# Designing a nanobody against an Enterovirga rhinocerotis response regulator

The target is a response regulator receiver domain-containing protein from Enterovirga rhinocerotis.

Target sequence: MKSAGSPPGVLVVDDEAIIRMELAMDLGELGFDVHEAHDVTGALAAIEAHPGIVGGVFDVHLNGDLTGYDLVRIVREKQPFFAVIMITGSGFLPPPGFDEQVLLSPKPVDSRRIALTMSAKLGLPDVA

Starting nanobody, numbered sequentially along the chain: QVQLQESGGGLVQTGGSLRLSCKASGRTSSLFVMAWSRQAPGKQREFVASIFVGVGITYYSGSVKGRFTVSRDNAKETVYLQMNDLKPEDSAVYYCAAADSFIDITDPDAYDYWGRGTQVTVSS

A model of the two together, with the target as the first chain:
């Protein structure tokens, strides 16, 4: 049974609009309050505006100078338990010194599996 | 509360360099991000550069990338802005800013704390 309070927030950060839309749709079907950004600065603004965001699906390769790995490090300084699924391309390794625990999801993106993984990671029952 | 004090401004020729400093005092242990913004006469304040104080990740506006470097000395509670290859359009009052929470780092109005500013004038 879902809580009677607000649904947990999840942030999708990907510079490819179709991938963002598919992830947002599948996460929304599972009952998440879904937010979107296409780069790191937009992601930080979204977290500011929506304090209920407790997890995210981040693409490693983002528009601009900062990566999804940078975003994990920044967010976890204030939210150490922020739930992260990282979408990775073939052959991308975390940068040297990256020590944050994240779940990796390789491309091609399986938005349904990612959404179910996020639900399990946040300890929520599946929406019927 | 946090107080911020800028220094290092001045007059410099085109192509020259300056290094600005911003010393933070007060309850600085909660600071999350520090930044520089600037305002030229008759213009709106604009974001210049930021540094996330814990992880050391930096971010720059497109107009200064490659020319300016932001850094922090945690022991001195000081953030620096090294400005190289200065141009007349870089002339402005430079403000140090800081926040202790998530914000839109490119919005100068989002920051919680501000210094009084230091003038940089680049002569042609």
């Amino acid at each position: 049974m879902k809580s009677a309070g607000s649904p947990p927030g999840v942030l999708v950060v990907d510079d490819e609009a179709i991938i963002r839309m598919e992830l947002a749709m599948d996460l929304g079907e599972l009952g998440f309050d879904v937010h979107e950004a296409h780069d790191v600065t937009g992601a930080l603004a979204a977290i500011e505006a929506h304090p209920g965001i407790v997890g995210g699906v981040f693409d490693v390769h983002l528009n601009g100078d900062l990566t999804g790995y940078d975003l994990v490090r920044i967010v976890r300084e204030k939210q150490p338990f922020f739930a992260v699924i990282m979408i990775t391309g073939s052959g991308f390794l975390p940068p040297p010194g990256f020590d944050e625990q994240v779940l990796l999801s390789p491309k091609p993106v399986d938005s349904r599996r990612i959404a179910l993984t996020m639900s399990a990671k946040l300890g929520l029952p599946d929406v019927a | 509360q946090v107080q911020l004090q800028e220094s290092g401004g001045g007059l410099v020729q085109t192509g020259g360099s300056l290094r600005l400093s911003c010393k933070a005092s007060g309850r600085t242990s909660s600071l999350f991000v520090m930044a520089w913004s600037r305002q030229a006469p008759g213009k709106q304040r604009e974001f210049v550069a930021s540094i996330f104080v814990g992880v050391g990740i930096t971010y720059y506006s497109g107009s200064v990338k490659g020319r300016f470097t932001v850094s922090r000395d945690n022991a001195k509670e000081t953030v620096y802005l090294q400005m190289n290859d200065l141009k007349p359009e870089d002339s402005a009052v430079y403000y140090c800013a800081a926040a202790d929470s998530f914000i839109d780092i490119t919005d100068p109005d989002a920051y919680d704390y501000w210094g009084r500013g230091t003038q940089v004038t680049v002569s042609s």

All structures and binding effects described here are computed predictions, not measurements.

## Trial 1: F102→E

Problem: The binder's F102, in CDR3, nestles among target L44, I47, E48, V75, K78 and Q79. Is the binder with F102→E predicted to be weaker or stronger?

Solution: Much weaker, and the starting design remains the template. No reliable binding pose emerges, probably because a charged carboxylate suits this largely hydrophobic pocket poorly.

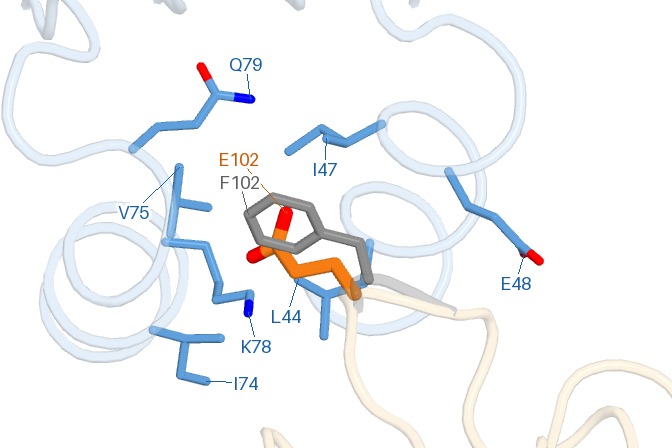
F102→E is overlaid on the earlier pose near target L44, I47, V75 and K78, with the old side chain gray, the new one orange and target residues blue. Dashes in these pictures mark polar contacts in a single prediction; the text goes by what most predictions agree on, which may be fewer bonds.

## Trial 2: S30→G

Problem: The binder's S30, in CDR1, only grazes target K78. Which better describes the modelled S30→G variant: a stronger binder than the template, or a weaker one?

Solution: Neither; it is predicted to bind about equally, and serine stays. Glycine also grazes K78, suggesting that the hydroxyl contributes little.

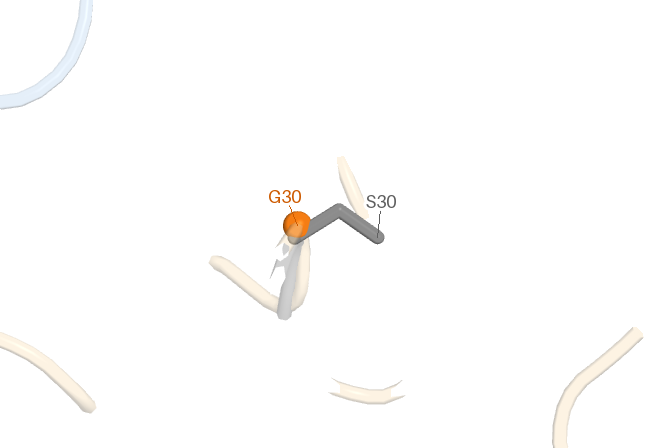
S30→G is shown with no target residue close enough to draw.

## Trial 3: I105→F

Problem: The binder's I105, in CDR3, rests against target T41. Does I105→F weaken or strengthen predicted binding?

Solution: It strengthens it, and this variant becomes the template. The ring reaches target V40, L44 and L66. Covering that hydrophobic patch probably outweighs the contacts lost elsewhere, such as binder Y59 with target T41.

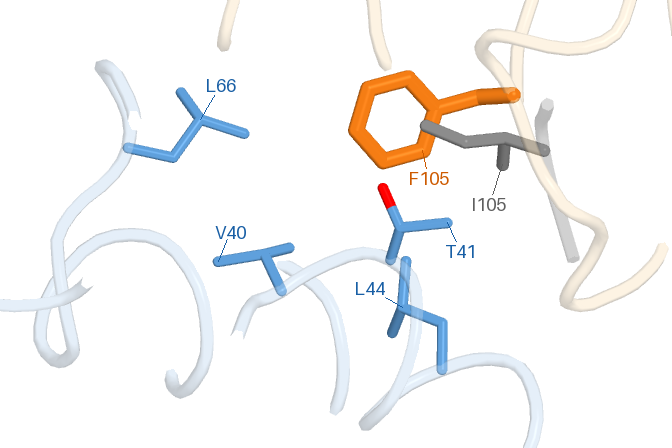
I105→F is shown with target V40, T41, L44 and L66.

## Trial 4: F102→V

Problem: In the new template, the binder's F102 touches target L44, I47, E48, V75 and K78. Weaker or stronger in prediction: the binder with F102→V?

Solution: Weaker, so phenylalanine stays. Valine keeps L44, I47 and K78 but loses E48 and V75, and nearby binder contacts rearrange. The pocket seems to need bulk as well as hydrophobicity.

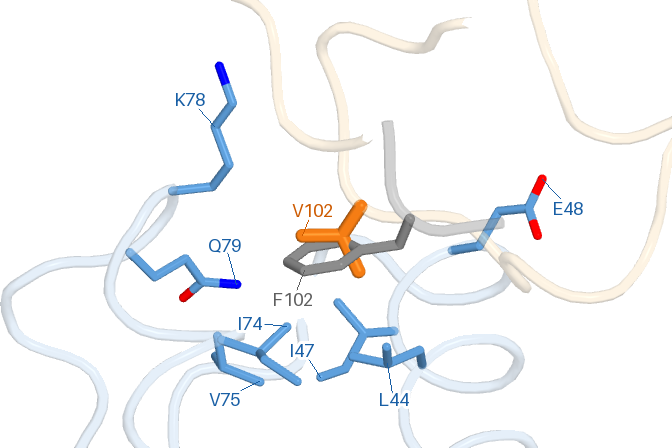
F102→V is shown with target residues including L44, I47, E48, V75 and K78.

## Trial 5: V55→Q

Problem: The binder's V55, in CDR2, lies against target R73 and hydrogen-bonds to it through the backbone. Is the V55→Q variant expected to be a stronger binder than the template, or a weaker one?

Solution: A far weaker one, and it is dropped. The complex cannot be modelled with confidence. A compact, nonpolar side chain may sit better against arginine than a long, polar one.

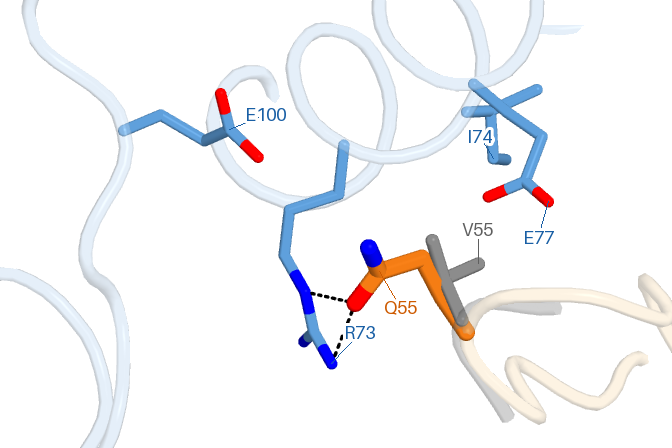
V55→Q is shown with target R73, I74, E77 and E100.

## Trial 6: F105→V

Problem: The binder's F105 covers target V40, L44 and L66. Does F105→V weaken or strengthen modelled binding?

Solution: It weakens it, and F105 is kept. Valine merely brushes target T41. Like the original isoleucine, it appears too short to reach the hydrophobic patch.

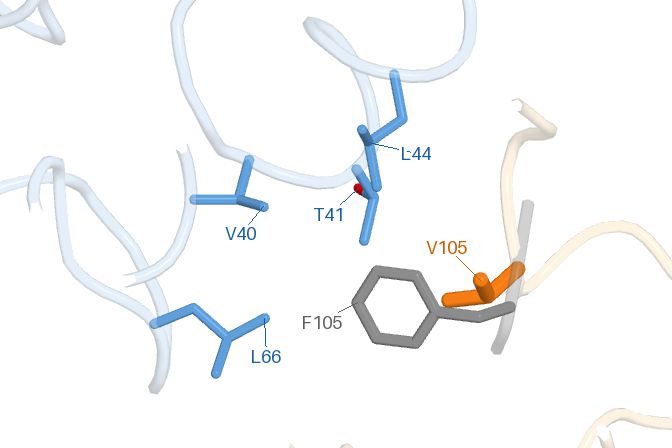
F105→V is shown with target V40, T41, L44 and L66.

## Trial 7: D104→L

Problem: The binder's D104, in CDR3, has only a faint contact with target T41. Is the binder with D104→L predicted to be weaker or stronger?

Solution: Much weaker, so aspartate stays. Leucine actually makes firmer contact with T41, so the contacts do not explain the loss.

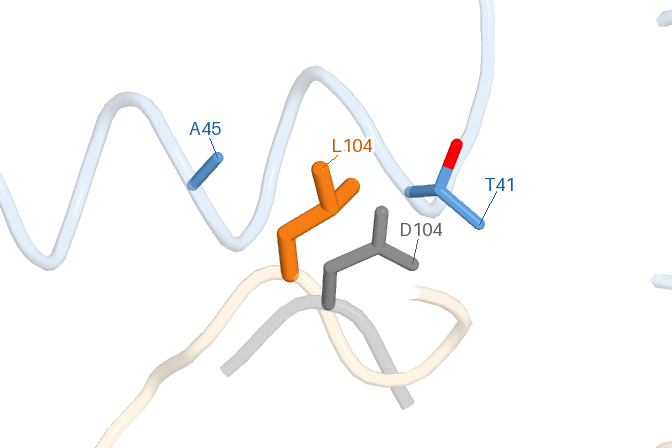
D104→L is shown with target T41 and A45.

## Trial 8: F105→Y

Problem: The binder's F105 ring meets target V40, L44 and L66. Which better describes the computed F105→Y variant: a stronger binder than the template, or a weaker one?

Solution: A weaker one, and the template stands. Tyrosine keeps these contacts and adds target T41, but binder G54 loses its backbone hydrogen bond to target E77. The hydroxyl may be costly in such nonpolar surroundings.

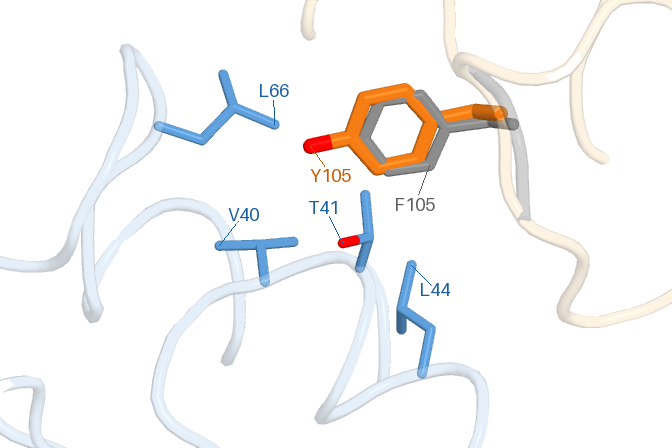
F105→Y is shown with target V40, T41, L44 and L66.

## Trial 9: G54→E

Problem: The binder's G54, in CDR2, makes a backbone hydrogen bond to target E77. Does G54→E weaken or strengthen predicted binding?

Solution: It weakens it, so glycine stays. The new glutamate leans against E77 and the hydrogen bond disappears. A side chain may crowd this part of the loop, with like charges adding to the cost.

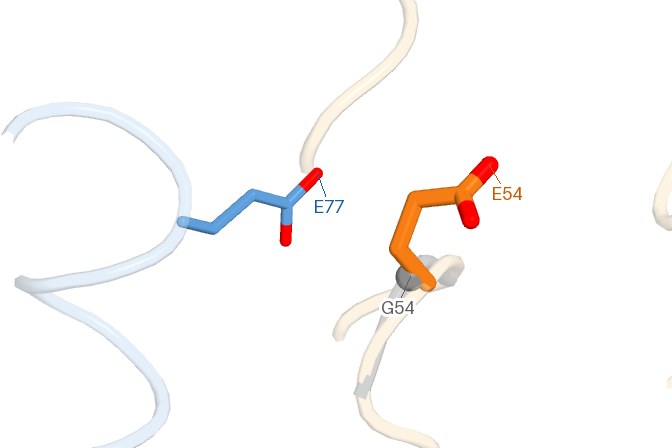
G54→E is shown with target E77.

## Trial 10: F52→S

Problem: The binder's F52, in CDR2, bridges target L44 and I74. Weaker or stronger in the model: the binder with F52→S?

Solution: Far weaker, and the mutation is discarded. No dependable pose is found. Small, polar serine presumably leaves a gap over these hydrophobic residues.

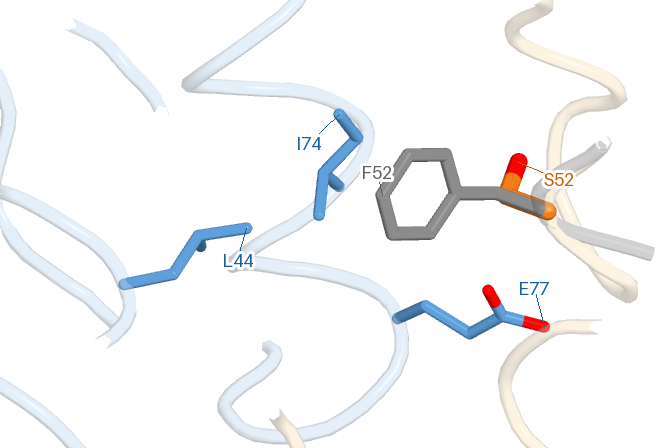
F52→S is overlaid on the earlier pose beside target L44, I74 and E77.

## Trial 11: F32→Y

Problem: The binder's F32, in CDR1, sits against target I74, E77 and K78. Is the F32→Y variant predicted to be a stronger binder than the template, or a weaker one?

Solution: A weaker one, so F32 remains. Tyrosine still touches E77 and K78 but trades packing against I74 for a hydrogen bond to its backbone. That bond may not repay the cost of stripping water from the hydroxyl.

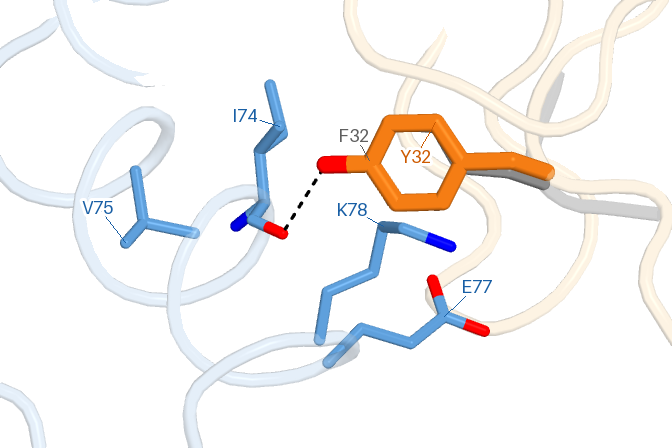
F32→Y is shown with target I74, V75, E77 and K78.

## Trial 12: F52→I

Problem: The binder's F52 contacts both L44 and I74 on the target. Does F52→I weaken or strengthen computed binding?

Solution: It weakens it greatly, and the template is unchanged. Isoleucine keeps only I74, while binder F32 and G54 lose their contacts with target E77. Together with the serine result, this suggests that the ring's breadth matters.

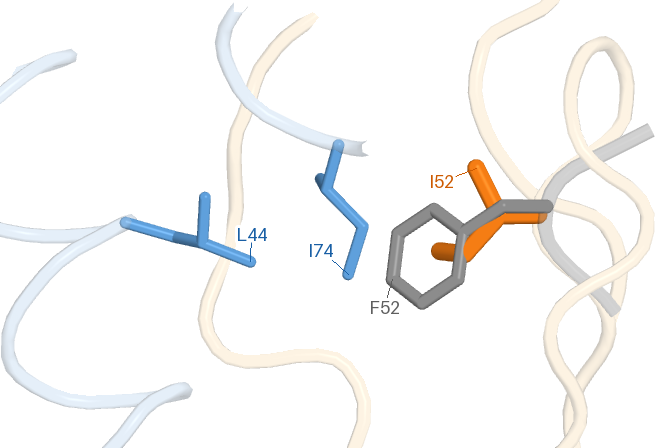
F52→I is shown with target L44 and I74.

## Trial 13: I103→Y

Problem: The binder's I103, in CDR3, just skims target L44. Is the binder with I103→Y expected to be weaker or stronger?

Solution: Much weaker, and it is set aside. Tyrosine only brushes target E48. These slight contacts explain little, though the extra bulk may hinder the loop's fit.

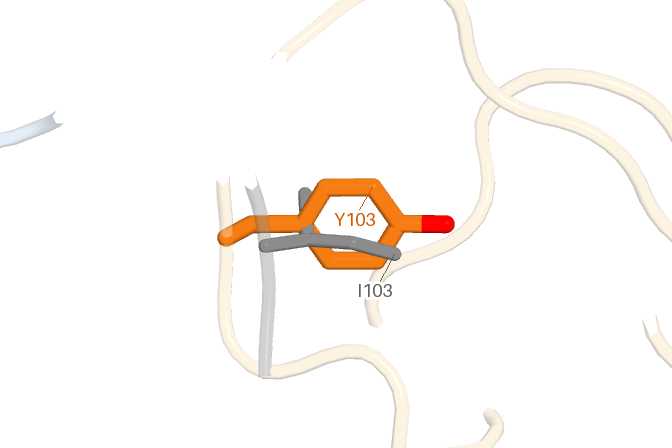
I103→Y is shown with no target residue near enough to draw.

## Trial 14: I103→G

Problem: The binder's I103 again starts with only a glancing contact to target L44. Which better describes the modelled I103→G variant: a stronger binder than the template, or a weaker one?

Solution: A stronger binder, and it becomes the template, carrying F105 along. G103 forms a backbone-to-backbone hydrogen bond with L44. Removing the side chain likely lets the loop settle closer to the target helix.

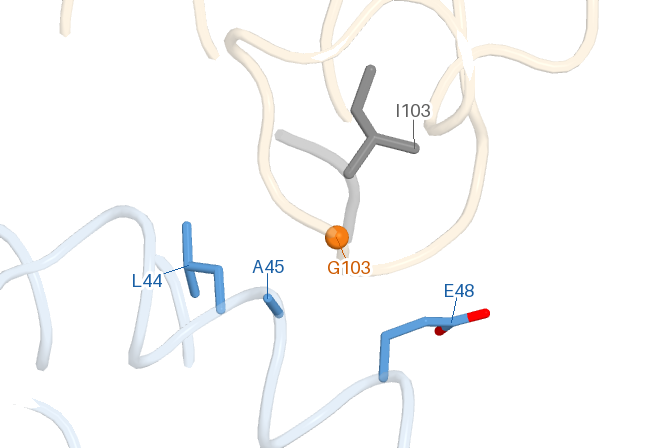
I103→G is shown with target L44, A45 and E48.

## Trial 15: D104→G

Problem: The binder's D104 now lightly touches target T41 and A45. Does D104→G weaken or strengthen predicted binding?

Solution: It weakens it sharply, so D104 stays. Glycine makes no lasting target contact. Binder S101 gains a hydrogen bond to target E48, but binder G54 and G103 lose their bonds to the target. Aspartate may help hold CDR3 in shape.

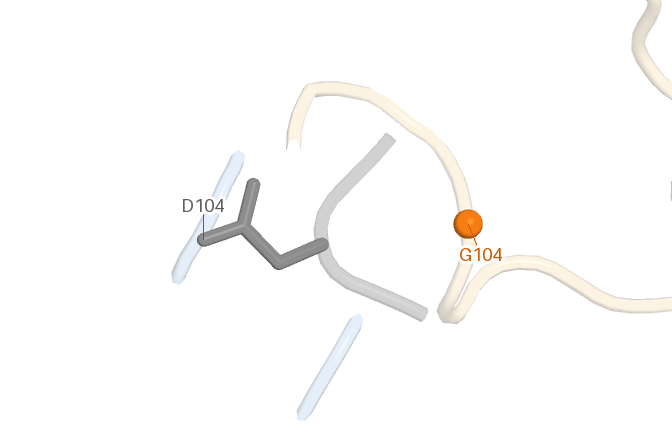
D104→G is shown with the old binder overlaid on the new pose and no target residue close enough to draw.

## Trial 16: D104→Y

Problem: The binder's D104 still only grazes target T41 and A45. Weaker or stronger in prediction: the binder with D104→Y?

Solution: Far weaker, and it is not kept. Tyrosine lies across target T41, G42 and A45, but binder G103 loses its bond to target L44. Small and large replacements all fare badly, suggesting that aspartate's charge or effect on loop shape matters more than its contacts.

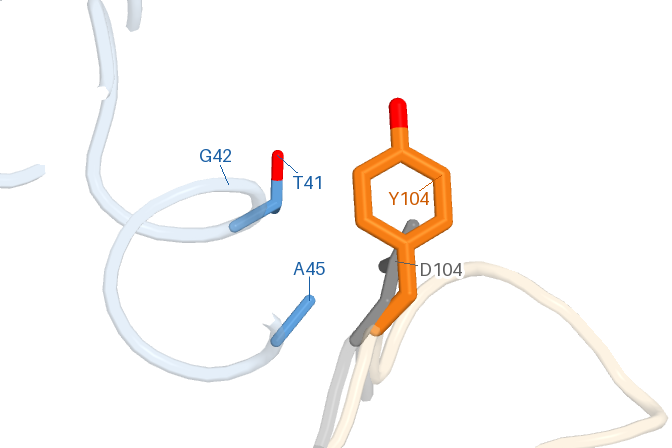
D104→Y is shown with target T41, G42 and A45.

## Trial 17: I57→D

Problem: The binder's I57, in CDR2, tucks against target D70, R73 and I74. Is the I57→D variant computed to be a stronger binder than the template, or a weaker one?

Solution: A much weaker one, so isoleucine stays. The binder has no trustworthy placement. Aspartate probably gives up nonpolar contact with I74 and is repelled by D70, despite the nearby R73.

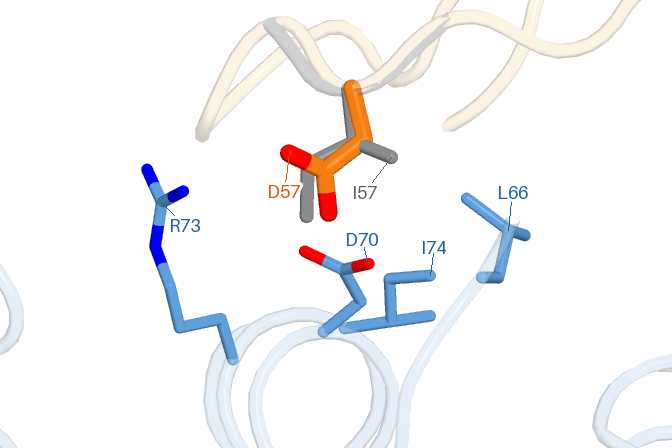
I57→D is overlaid on the earlier pose near target L66, D70, R73 and I74.

## Trial 18: G54→L

Problem: The binder's G54 meets target E77 through a backbone hydrogen bond. Does G54→L weaken or strengthen modelled binding?

Solution: It weakens it, and glycine is retained. Leucine keeps the bond and adds side-chain contact with E77, so lost contacts are not the explanation. Since glutamate also falls short, the loop may favor a backbone shape that glycine adopts most easily.

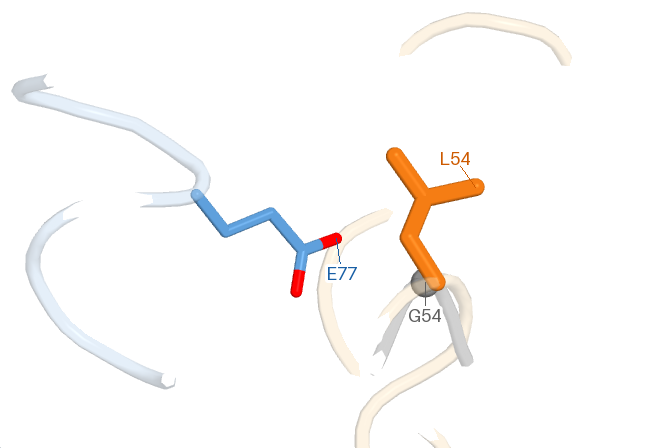
G54→L is shown with target E77.

## What the target wants from a binder

The best design carries I103→G + I105→F. It has a confidently modelled interface and is predicted to bind far better than the starting nanobody.

Final sequence: QVQLQESGGGLVQTGGSLRLSCKASGRTSSLFVMAWSRQAPGKQREFVASIFVGVGITYYSGSVKGRFTVSRDNAKETVYLQMNDLKPEDSAVYYCAAADSFGDFTDPDAYDYWGRGTQVTVSS

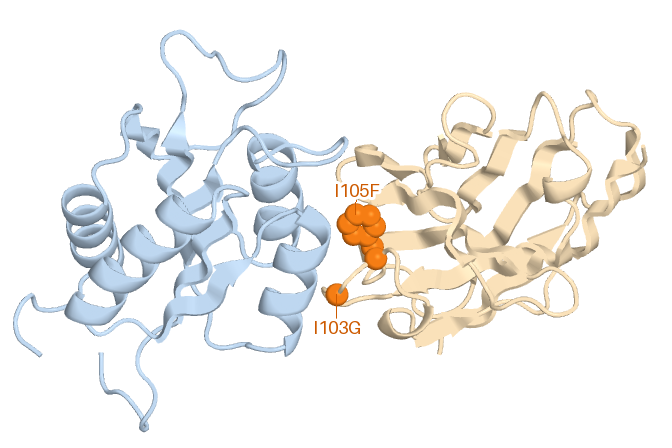
The final complex shows the target in pale blue, the binder in pale orange and the changed side chains as orange spheres.

The predictions favor phenylalanines over the target's largely helical, hydrophobic face. Binder F102 fills the pocket around target L44, I47, V75 and K78, and binder F52 spans target L44 and I74. Binder F32 meets target I74, E77 and K78, while binder F105 ends up against target T41, L44 and L66. Nonpolar V55 and I57 suit the area around target R73.

Glycine is favored at binder positions 54 and 103, whose backbones bond to target E77 and L44. Binder D104 is worth keeping despite its sparse contacts, whereas position 30 accepts serine or glycine. Binder Y59, K65 and D100 also engage target L66, D65 and K78, respectively, but are untested.

The predictions argue against shrinking the rings at 52, 102 and 105, adding hydroxyls at 32 and 105, placing polar or acidic residues at 52, 55, 57 and 102, and putting bulk at 54 or 103. Extra contacts alone do not ensure stronger predicted binding.